# A minibinder at the helix and loop surface of a Spo0A homolog

The starting design is a 94-residue minibinder that rests its first and fourth helices against a Stage 0 sporulation protein A (Spo0A) homolog from Bacillota. None of these binders has been made or assayed; all structures and binding effects are predictions.

Target sequence: MAIRVLVVDDAVFMRTVLKKMLVEDGYEVCGEAGNGLEAIKLAKELTPDVVTLDITMPEMDGVTALPKIMEVSPNSKVIMCSAMGQQPMVVEAIKNGAKDFIVKPFQKARVVQAIENVMSK

Starting binder: DSLILQFADSFIDFNEGEISPARALRLLRRITRGLKREFAGLPDRFGRAFDAVLAGIDRAEARVREPSVRADIVALFNRAGRVQQDAVAERASQ

Structure prediction before any mutation:
Amino acid sequence: MAIRVLVVDDAVFMRTVLKKMLVEDGYEVCGEAGNGLEAIKLAKELTPDVVTLDITMPEMDGVTALPKIMEVSPNSKVIMCSAMGQQPMVVEAIKNGAKDFIVKPFQKARVVQAIENVMSK
Amino acid sequence: DSLILQFADSFIDFNEGEISPARALRLLRRITRGLKREFAGLPDRFGRAFDAVLAGIDRAEARVREPSVRADIVALFNRAGRVQQDAVAERASQ
């Protein structure tokens, strides 16, 4: 019933912030990952509706993980999480199938809007 | 546990414009000091890392009326969060 979200970011603090925003708005956080490799594994296992995918992470970054996530969970909508100044990487991710992006620091209204946008398609 | 939730709440409130930069810095300092106490049993590098955050908070407080301080405050939240994350991992490895 609830939209199921996989939250991917290597910073525990940022995952905590995003998770709190999501839960407060009625989304289910079905899993968390700290790098792209974990994200691919969990996307396959959990088949989330939405993946919020940070760009800069150790082991495997979000741009690299994106096509692999879509391969193992083709129905997942991926929203990129970008820091200021990562416009070229955001553009690359959108070209490679990401459905939206949100910019850190997260604004609750923008996060909710991004999820609504990707799920309406 | 409780400190990381307070940390997230304070960040969200600041980021949403619910609290001023000055109030955000006061909350960040209080929480950072609490984290330093919680992890006092770890190697000295963690105390030093928390002290570096506290020093950064002092510098941001001196610039609290400047619009550019908002980015510095966000960075300080992220730094404190990273130190806390590393401290949790260190404690778990012991």
């Amino acid at each position: 019933m609830a939209i199921r979200v996989l939250v991917v970011d290597d910073a525990v603090f940022m995952r905590t912030v995003l998770k709190k925003m999501l839960v407060e708005d009625g989304y289910e956080v079905c899993g968390e990952a700290g790098n792209g490799l974990e994200a691919i594994k969990l996307a396959k296992e959990l088949t989330p509706d939405v993946v919020t995918l940070d760009i800069t992470m150790p082991e495997m970054d979000g741009v690299t993980a994106l096509p692999k996530i879509m391969e193992v969970s083709p129905n997942s909508k991926v929203i990129m999480c970008s820091a200021m100044g990562q416009q070229p990487m955001v553009v690359e991710a959108i070209k490679n199938g990401a459905k939206d992006f949100i910019v850190k620091p997260f604004q609750k209204a923008r996060v909710v809007q991004a999820i609504e946008n990707v799920m309406s398609k | 546990d409780s400190l990381i939730l307070q940390f997230a709440d304070s960040f969200i409130d600041f980021n949403e414009g619910e609290i001023s930069p000055a109030r955000a810095l006061r909350l960040l300092r209080r929480i950072t000091r609490g984290l330093k106490r919680e992890f006092a049993g770890l190697p000295d590098r963690f105390g030093r890392a928390f002290d570096a955050v506290l020093a950064g908070i002092d510098r941001a407080e001196a610039r609290v009326r400047e619009p550019s301080v908002r980015a510095d405050i966000v960075a300080l939240f992220n730094r404190a969060g990273r130190v806390q994350q590393d401290a949790v991992a260190e404690r778990a490895s012991q």

Binder helix 1 lies along the target helix bearing Phe13, Thr16, Val17, Lys20 and Met21, and reaches the target's stretch from Pro105 to Lys108. Binder helix 4 also meets Phe13 and Pro105, along with the target loop at Asp10. Each mutant is compared with the parent sequence, meaning the best design up to that point.

## Along helix 1

The double swap N15E/N78D sharply reduces predicted binding. Binder Asn15 rests on target Pro105 and hydrogen-bonds to the Phe106 backbone, while its own backbone bonds to Gln107. Binder Asn78, on helix 4, only grazes target Phe13 and Met14. The mutant cannot be placed reliably. New carboxylates may be costly beside these nonpolar residues, but the two effects cannot be separated.

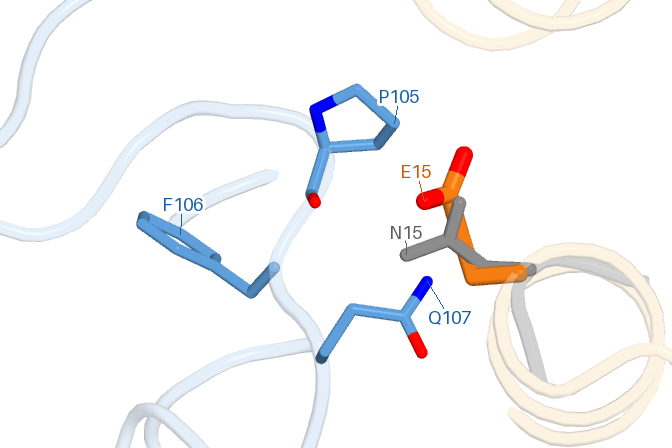
N15E overlaid on the parent's pose near target Pro105, Phe106 and Gln107, with the old side chain gray, the new one orange and target residues blue. Only one of the repeated predictions is pictured each time, with dashes for its possible hydrogen bonds; only those that persist from model to model count as bonds in the text.

With A8M, the modelled interaction gets much weaker. Binder Ala8 fits against target Thr16 and Val17, and no convincing arrangement emerges with methionine. The helices probably approach too closely here to admit a long side chain.

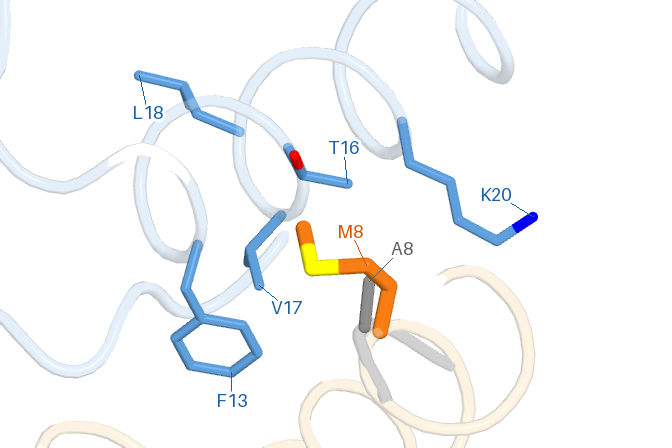
A8M overlaid on the parent's pose, among target Phe13, Thr16, Val17 and Lys20.

D9Q is predicted to impair binding severely. Binder Asp9 forms a salt bridge with target Lys20, though it also lies near the like-charged Glu24. Glutamine removes the charge and leaves the docking uncertain, which suggests that the attraction outweighs the repulsion.

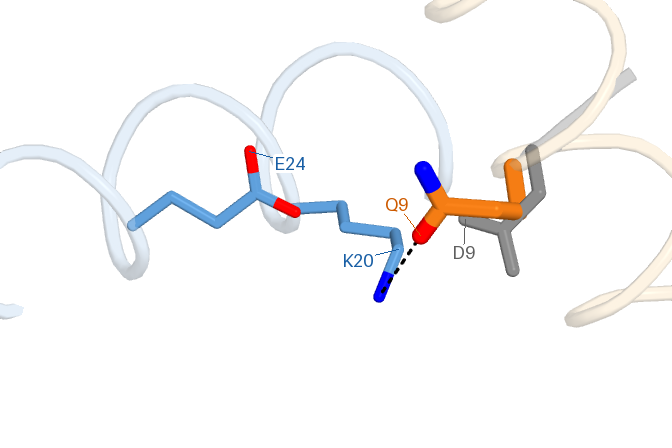
D9Q beside target Lys20 and Glu24.

The E16D mutant underperforms badly in silico. Binder Glu16 hydrogen-bonds to the backbone of target Lys108, whereas the aspartate version has no dependable binding geometry. The charge is the same, so the likely problem is reach: aspartate is one methylene shorter.

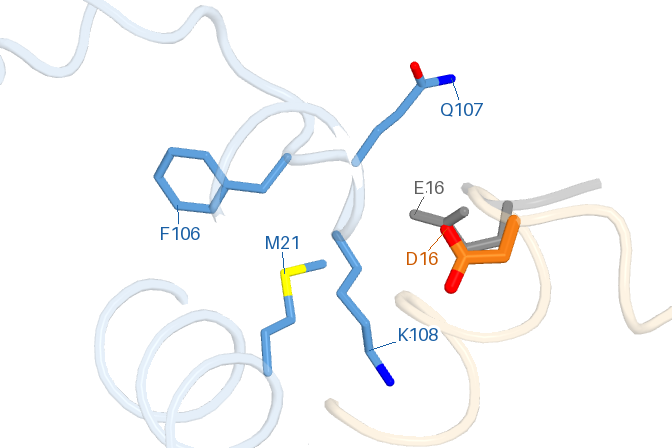
E16D with target Met21, Phe106, Gln107 and Lys108.

## Helix 4 and the binder's amino terminus

Q85T is predicted to weaken binding. From helix 4, binder Gln85 hydrogen-bonds to the backbone of target Asp10 and Val12 and leans on Val12. The mutant's placement is unresolved, but a short, branched threonine seems unlikely to span that distance.

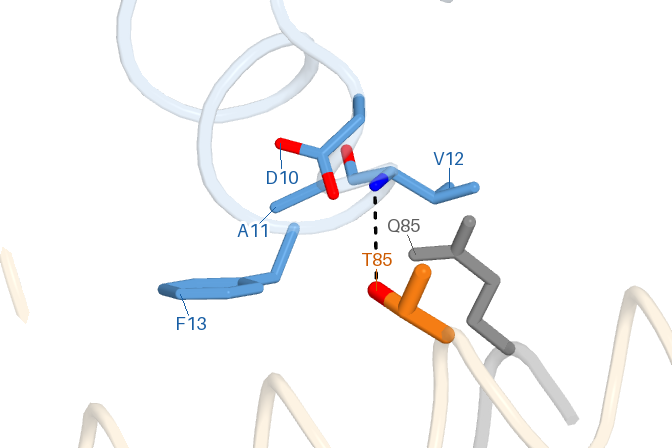
Q85T next to target Asp10, Ala11, Val12 and Phe13.

Predicted binding is improved by D1Q, and this mutant becomes the parent sequence. Neither residue at this terminal loop position touches the target consistently, and elsewhere the backbone hydrogen bond from binder Asn15 to target Gln107 disappears. The contacts do not explain the gain.

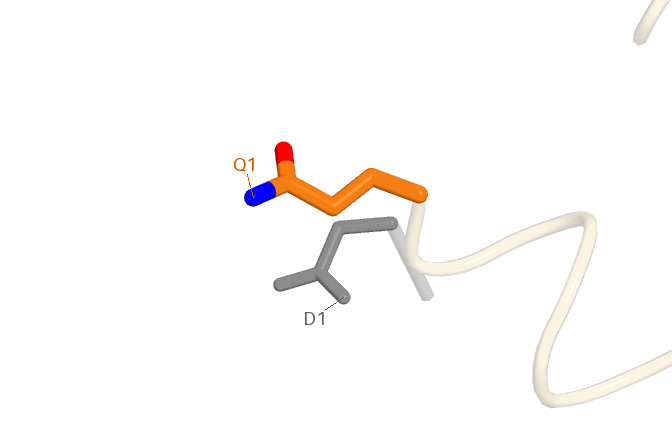
D1Q, with no target residue near enough to draw.

## The face opposite target Val17 and Lys20

A8G greatly reduces predicted binding. It deletes the binder methyl group that sits against target Thr16 and Val17, and the complex is no longer well defined. Glycine also tends to destabilize helices. Taken with A8M, this suggests a space that needs filling but has room for very little.

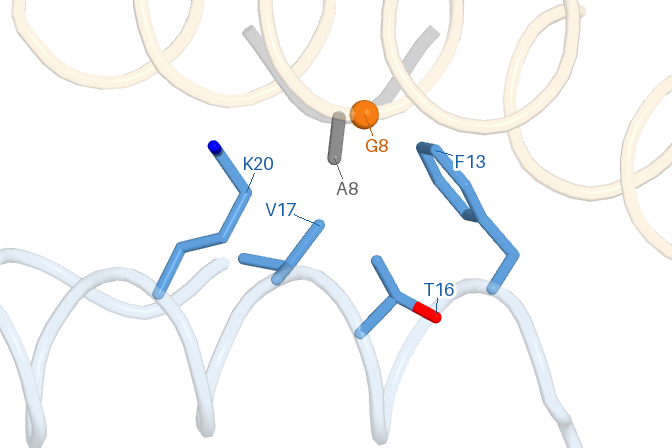
A8G overlaid on the parent's pose, facing target Phe13, Thr16, Val17 and Lys20.

For I4M/E16D, the modelled interaction gets far weaker. In the parent sequence, binder Ile4 touches target Phe13 and binder Glu16 bonds to the backbone of target Lys108; the mutant's contacts cannot be assigned with confidence. E16D was damaging alone and could account for the loss, so little can be said about methionine at position 4.

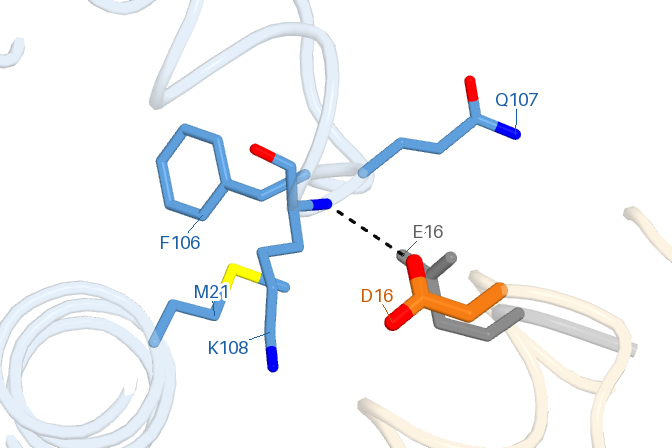
The E16D swap of I4M/E16D, near target Met21, Gln107 and Lys108.

D9N/F11W is predicted to weaken binding drastically. Binder Asp9 pairs with target Lys20, and binder Phe11 nestles among target Phe13, Val17 and Pro105. The mutant has no trustworthy docked position. Losing the charge may hurt, as it appears to in D9Q, and tryptophan may be too bulky, but neither swap is examined alone.

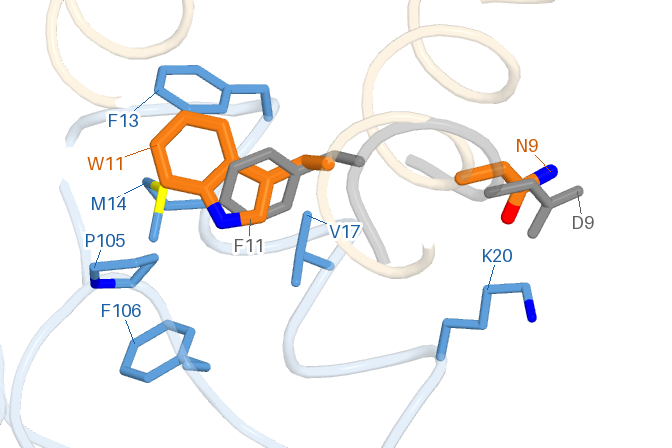
D9N and F11W with target Phe13, Val17, Lys20 and Pro105.

I12V underperforms in silico by a wide margin. Binder Ile12 lies against target Val17, Lys20 and Met21, and with valine the binding mode becomes uncertain. Both residues are branched and nonpolar, so isoleucine's extra carbon probably fills space that matters.

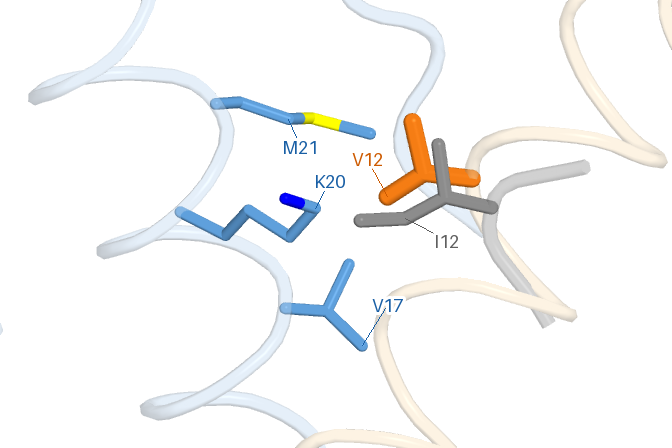
I12V opposite target Val17, Lys20 and Met21.

F11Y is predicted to strengthen binding and is carried forward. The binder ring stays on target Phe13 and Val17 but trades Pro105 for Met14. Binder Asn15 regains its backbone bond to target Gln107 and loses the one to Phe106, binder Glu16 settles against target Lys108, and binder Ile4 leaves target Phe13. No hydrogen bond to the target appears for the new hydroxyl, so the benefit may come from a small reseating of the helix.

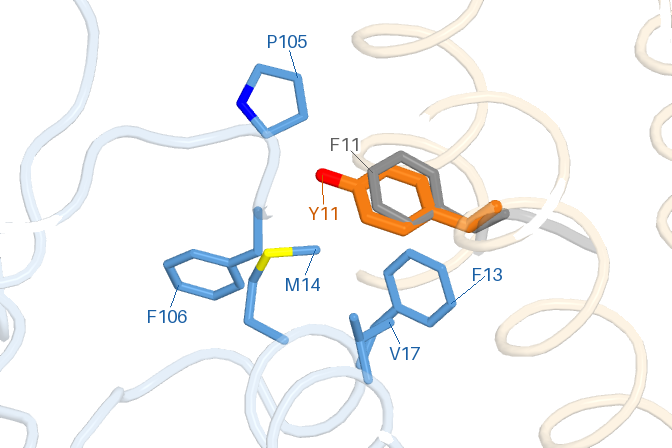
F11Y among target Phe13, Met14, Val17 and Pro105.

With L5D, the modelled interaction gets stronger, and the swap joins the parent sequence. Binder Leu5 only brushes target Thr16, whereas aspartate lies against target Lys20. An underused hydrophobic group gives way to an acid beside a positive charge, which plausibly explains the gain.

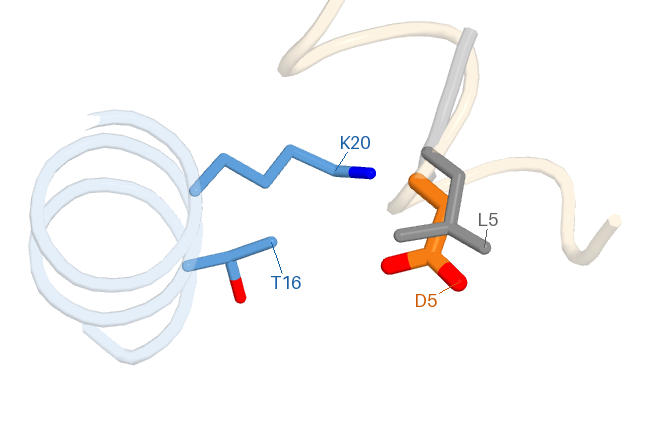
L5D near target Thr16 and Lys20.

## Around target Phe13 and the neighboring loops

Predicted binding is strongly reduced by F77Y. On helix 4, binder Phe77 presses against target Phe13, while tyrosine makes only glancing contact. The hydroxyl may be hard to accommodate here, displacing the ring. The same chemical change helped at position 11, so each aromatic site has to be judged by its surroundings.

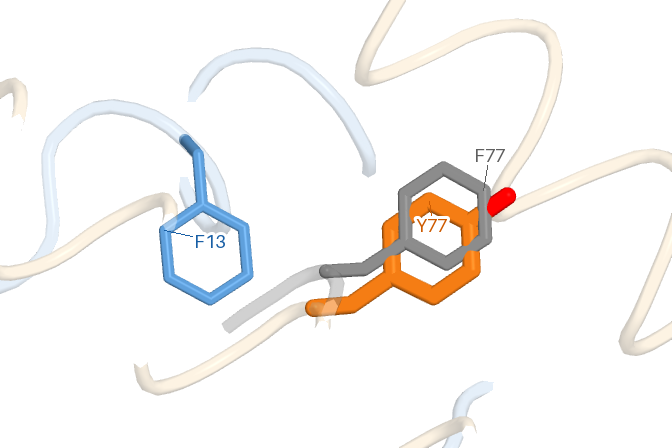
F77Y beside target Phe13.

I4L/N15V outperforms the parent sequence in silico, and both swaps are kept. Binder Ile4, by now back on target Phe13, becomes a leucine that also reaches Thr16. Binder Val15 preserves asparagine's contact with target Pro105 and its backbone hydrogen bond to Gln107, which needs no polar side chain. Either swap, or both, could supply the improvement.

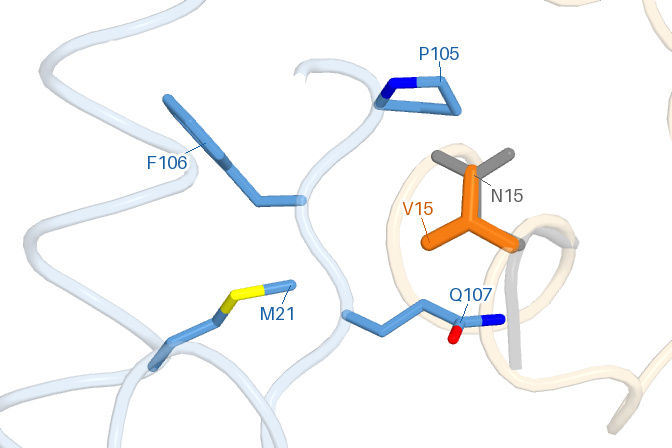
The N15V swap of I4L/N15V, with target Met21, Pro105, Phe106 and Gln107.

Q85F is predicted to impair binding heavily. Binder Gln85 here touches target Ala11 and Val12 and still bonds to the Asp10 and Val12 backbone. A phenyl ring cannot make those bonds, and the mutant finds no clear seat. Together with Q85T, this points to a need for both length and a polar tip.

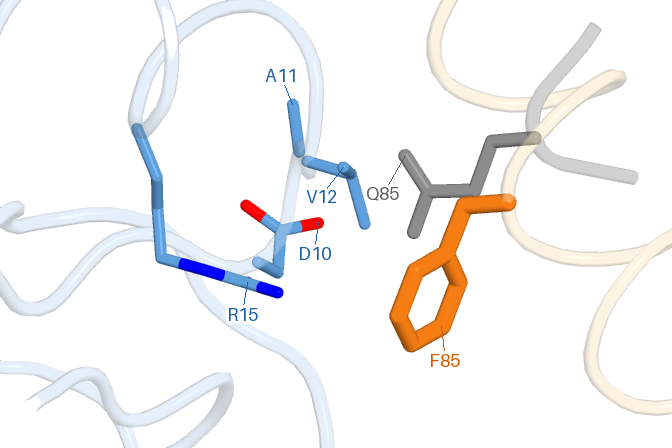
Q85F near target Asp10, Ala11, Val12 and Arg15.

The modelled interaction gets much weaker with R82Q. Binder Arg82, on helix 4, forms a salt bridge with target Asp10 and lies across Ala11, while glutamine holds no lasting contact. It presumably lacks both the charge and the reach for this loop.

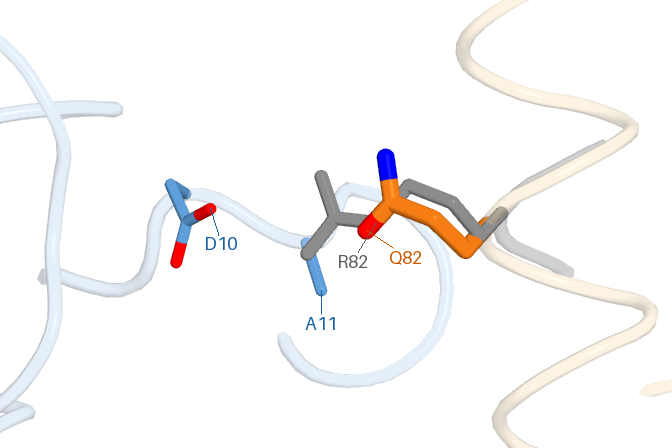
R82Q with target Asp10 and Ala11.

## The flanks of helix 1

F7L is predicted to improve binding and enters the parent sequence. Both the old and the new binder side chain rest on target Phe13, so the contacts offer no clear reason. Leucine may fit more comfortably or favor the helix; an aromatic ring is evidently not required.

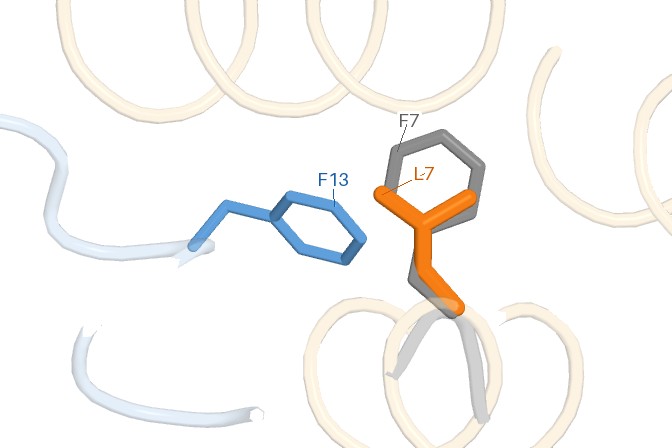
F7L against target Phe13.

E16R reduces predicted binding. The binder's arginine gains a salt bridge to target Glu24, and binder Val15 picks up contact with target Pro105. However, the hydrogen bond to the target's Lys108 backbone is lost, and arginine lies against that lysine, bringing like charges together. Those costs appear to outweigh the new contacts.

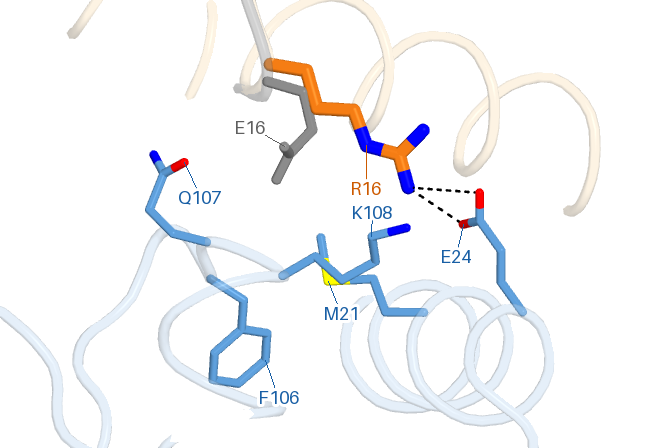
E16R with target Met21, Glu24, Gln107 and Lys108.

## The whole interface

The best design overall carries D1Q/I4L/L5D/F7L/F11Y/N15V, and its predicted binding is greatly improved over the start, with a confidently modelled interface.

Final binder: QSLLDQLADSYIDFVEGEISPARALRLLRRITRGLKREFAGLPDRFGRAFDAVLAGIDRAEARVREPSVRADIVALFNRAGRVQQDAVAERASQ

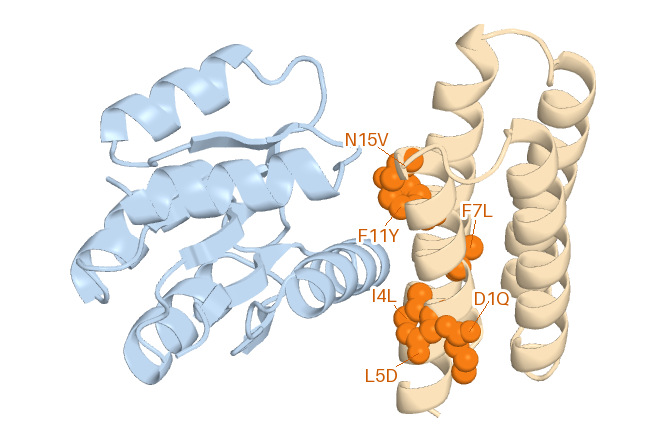
The final complex, with the target pale blue, the binder pale orange and side chains that differ from the start as orange spheres.

The predictions favor a closely fitted, largely nonpolar center. Binder Leu4, Leu7, Tyr11 and Phe77 gather around target Phe13, while binder Ala8, Tyr11 and Ile12 cover target Val17. Among the residues tried, binder position 7 prefers leucine, 8 alanine, 11 tyrosine, 12 isoleucine and 77 phenylalanine. Binder Val74 covers target Pro105, though it was never varied.

Around that center, the models favor complementary charges and polar side chains long enough to reach the target backbone. In the final complex, binder Asp5 and Asp9 both form salt bridges with target Lys20, and binder Arg82 pairs with target Asp10. Binder Glu16 bonds to the target backbone at Lys108, and binder Gln85 does so at Asp10 and Val12. Binder position 15 bonds through its own backbone and accepts valine.

The predictions argue against neutralizing binder positions 9 or 82, shortening 12, 16 or 85, and putting a positive charge at 16. They also disfavor glycine or a long side chain at 8, a ring at 85 and a hydroxyl at 77.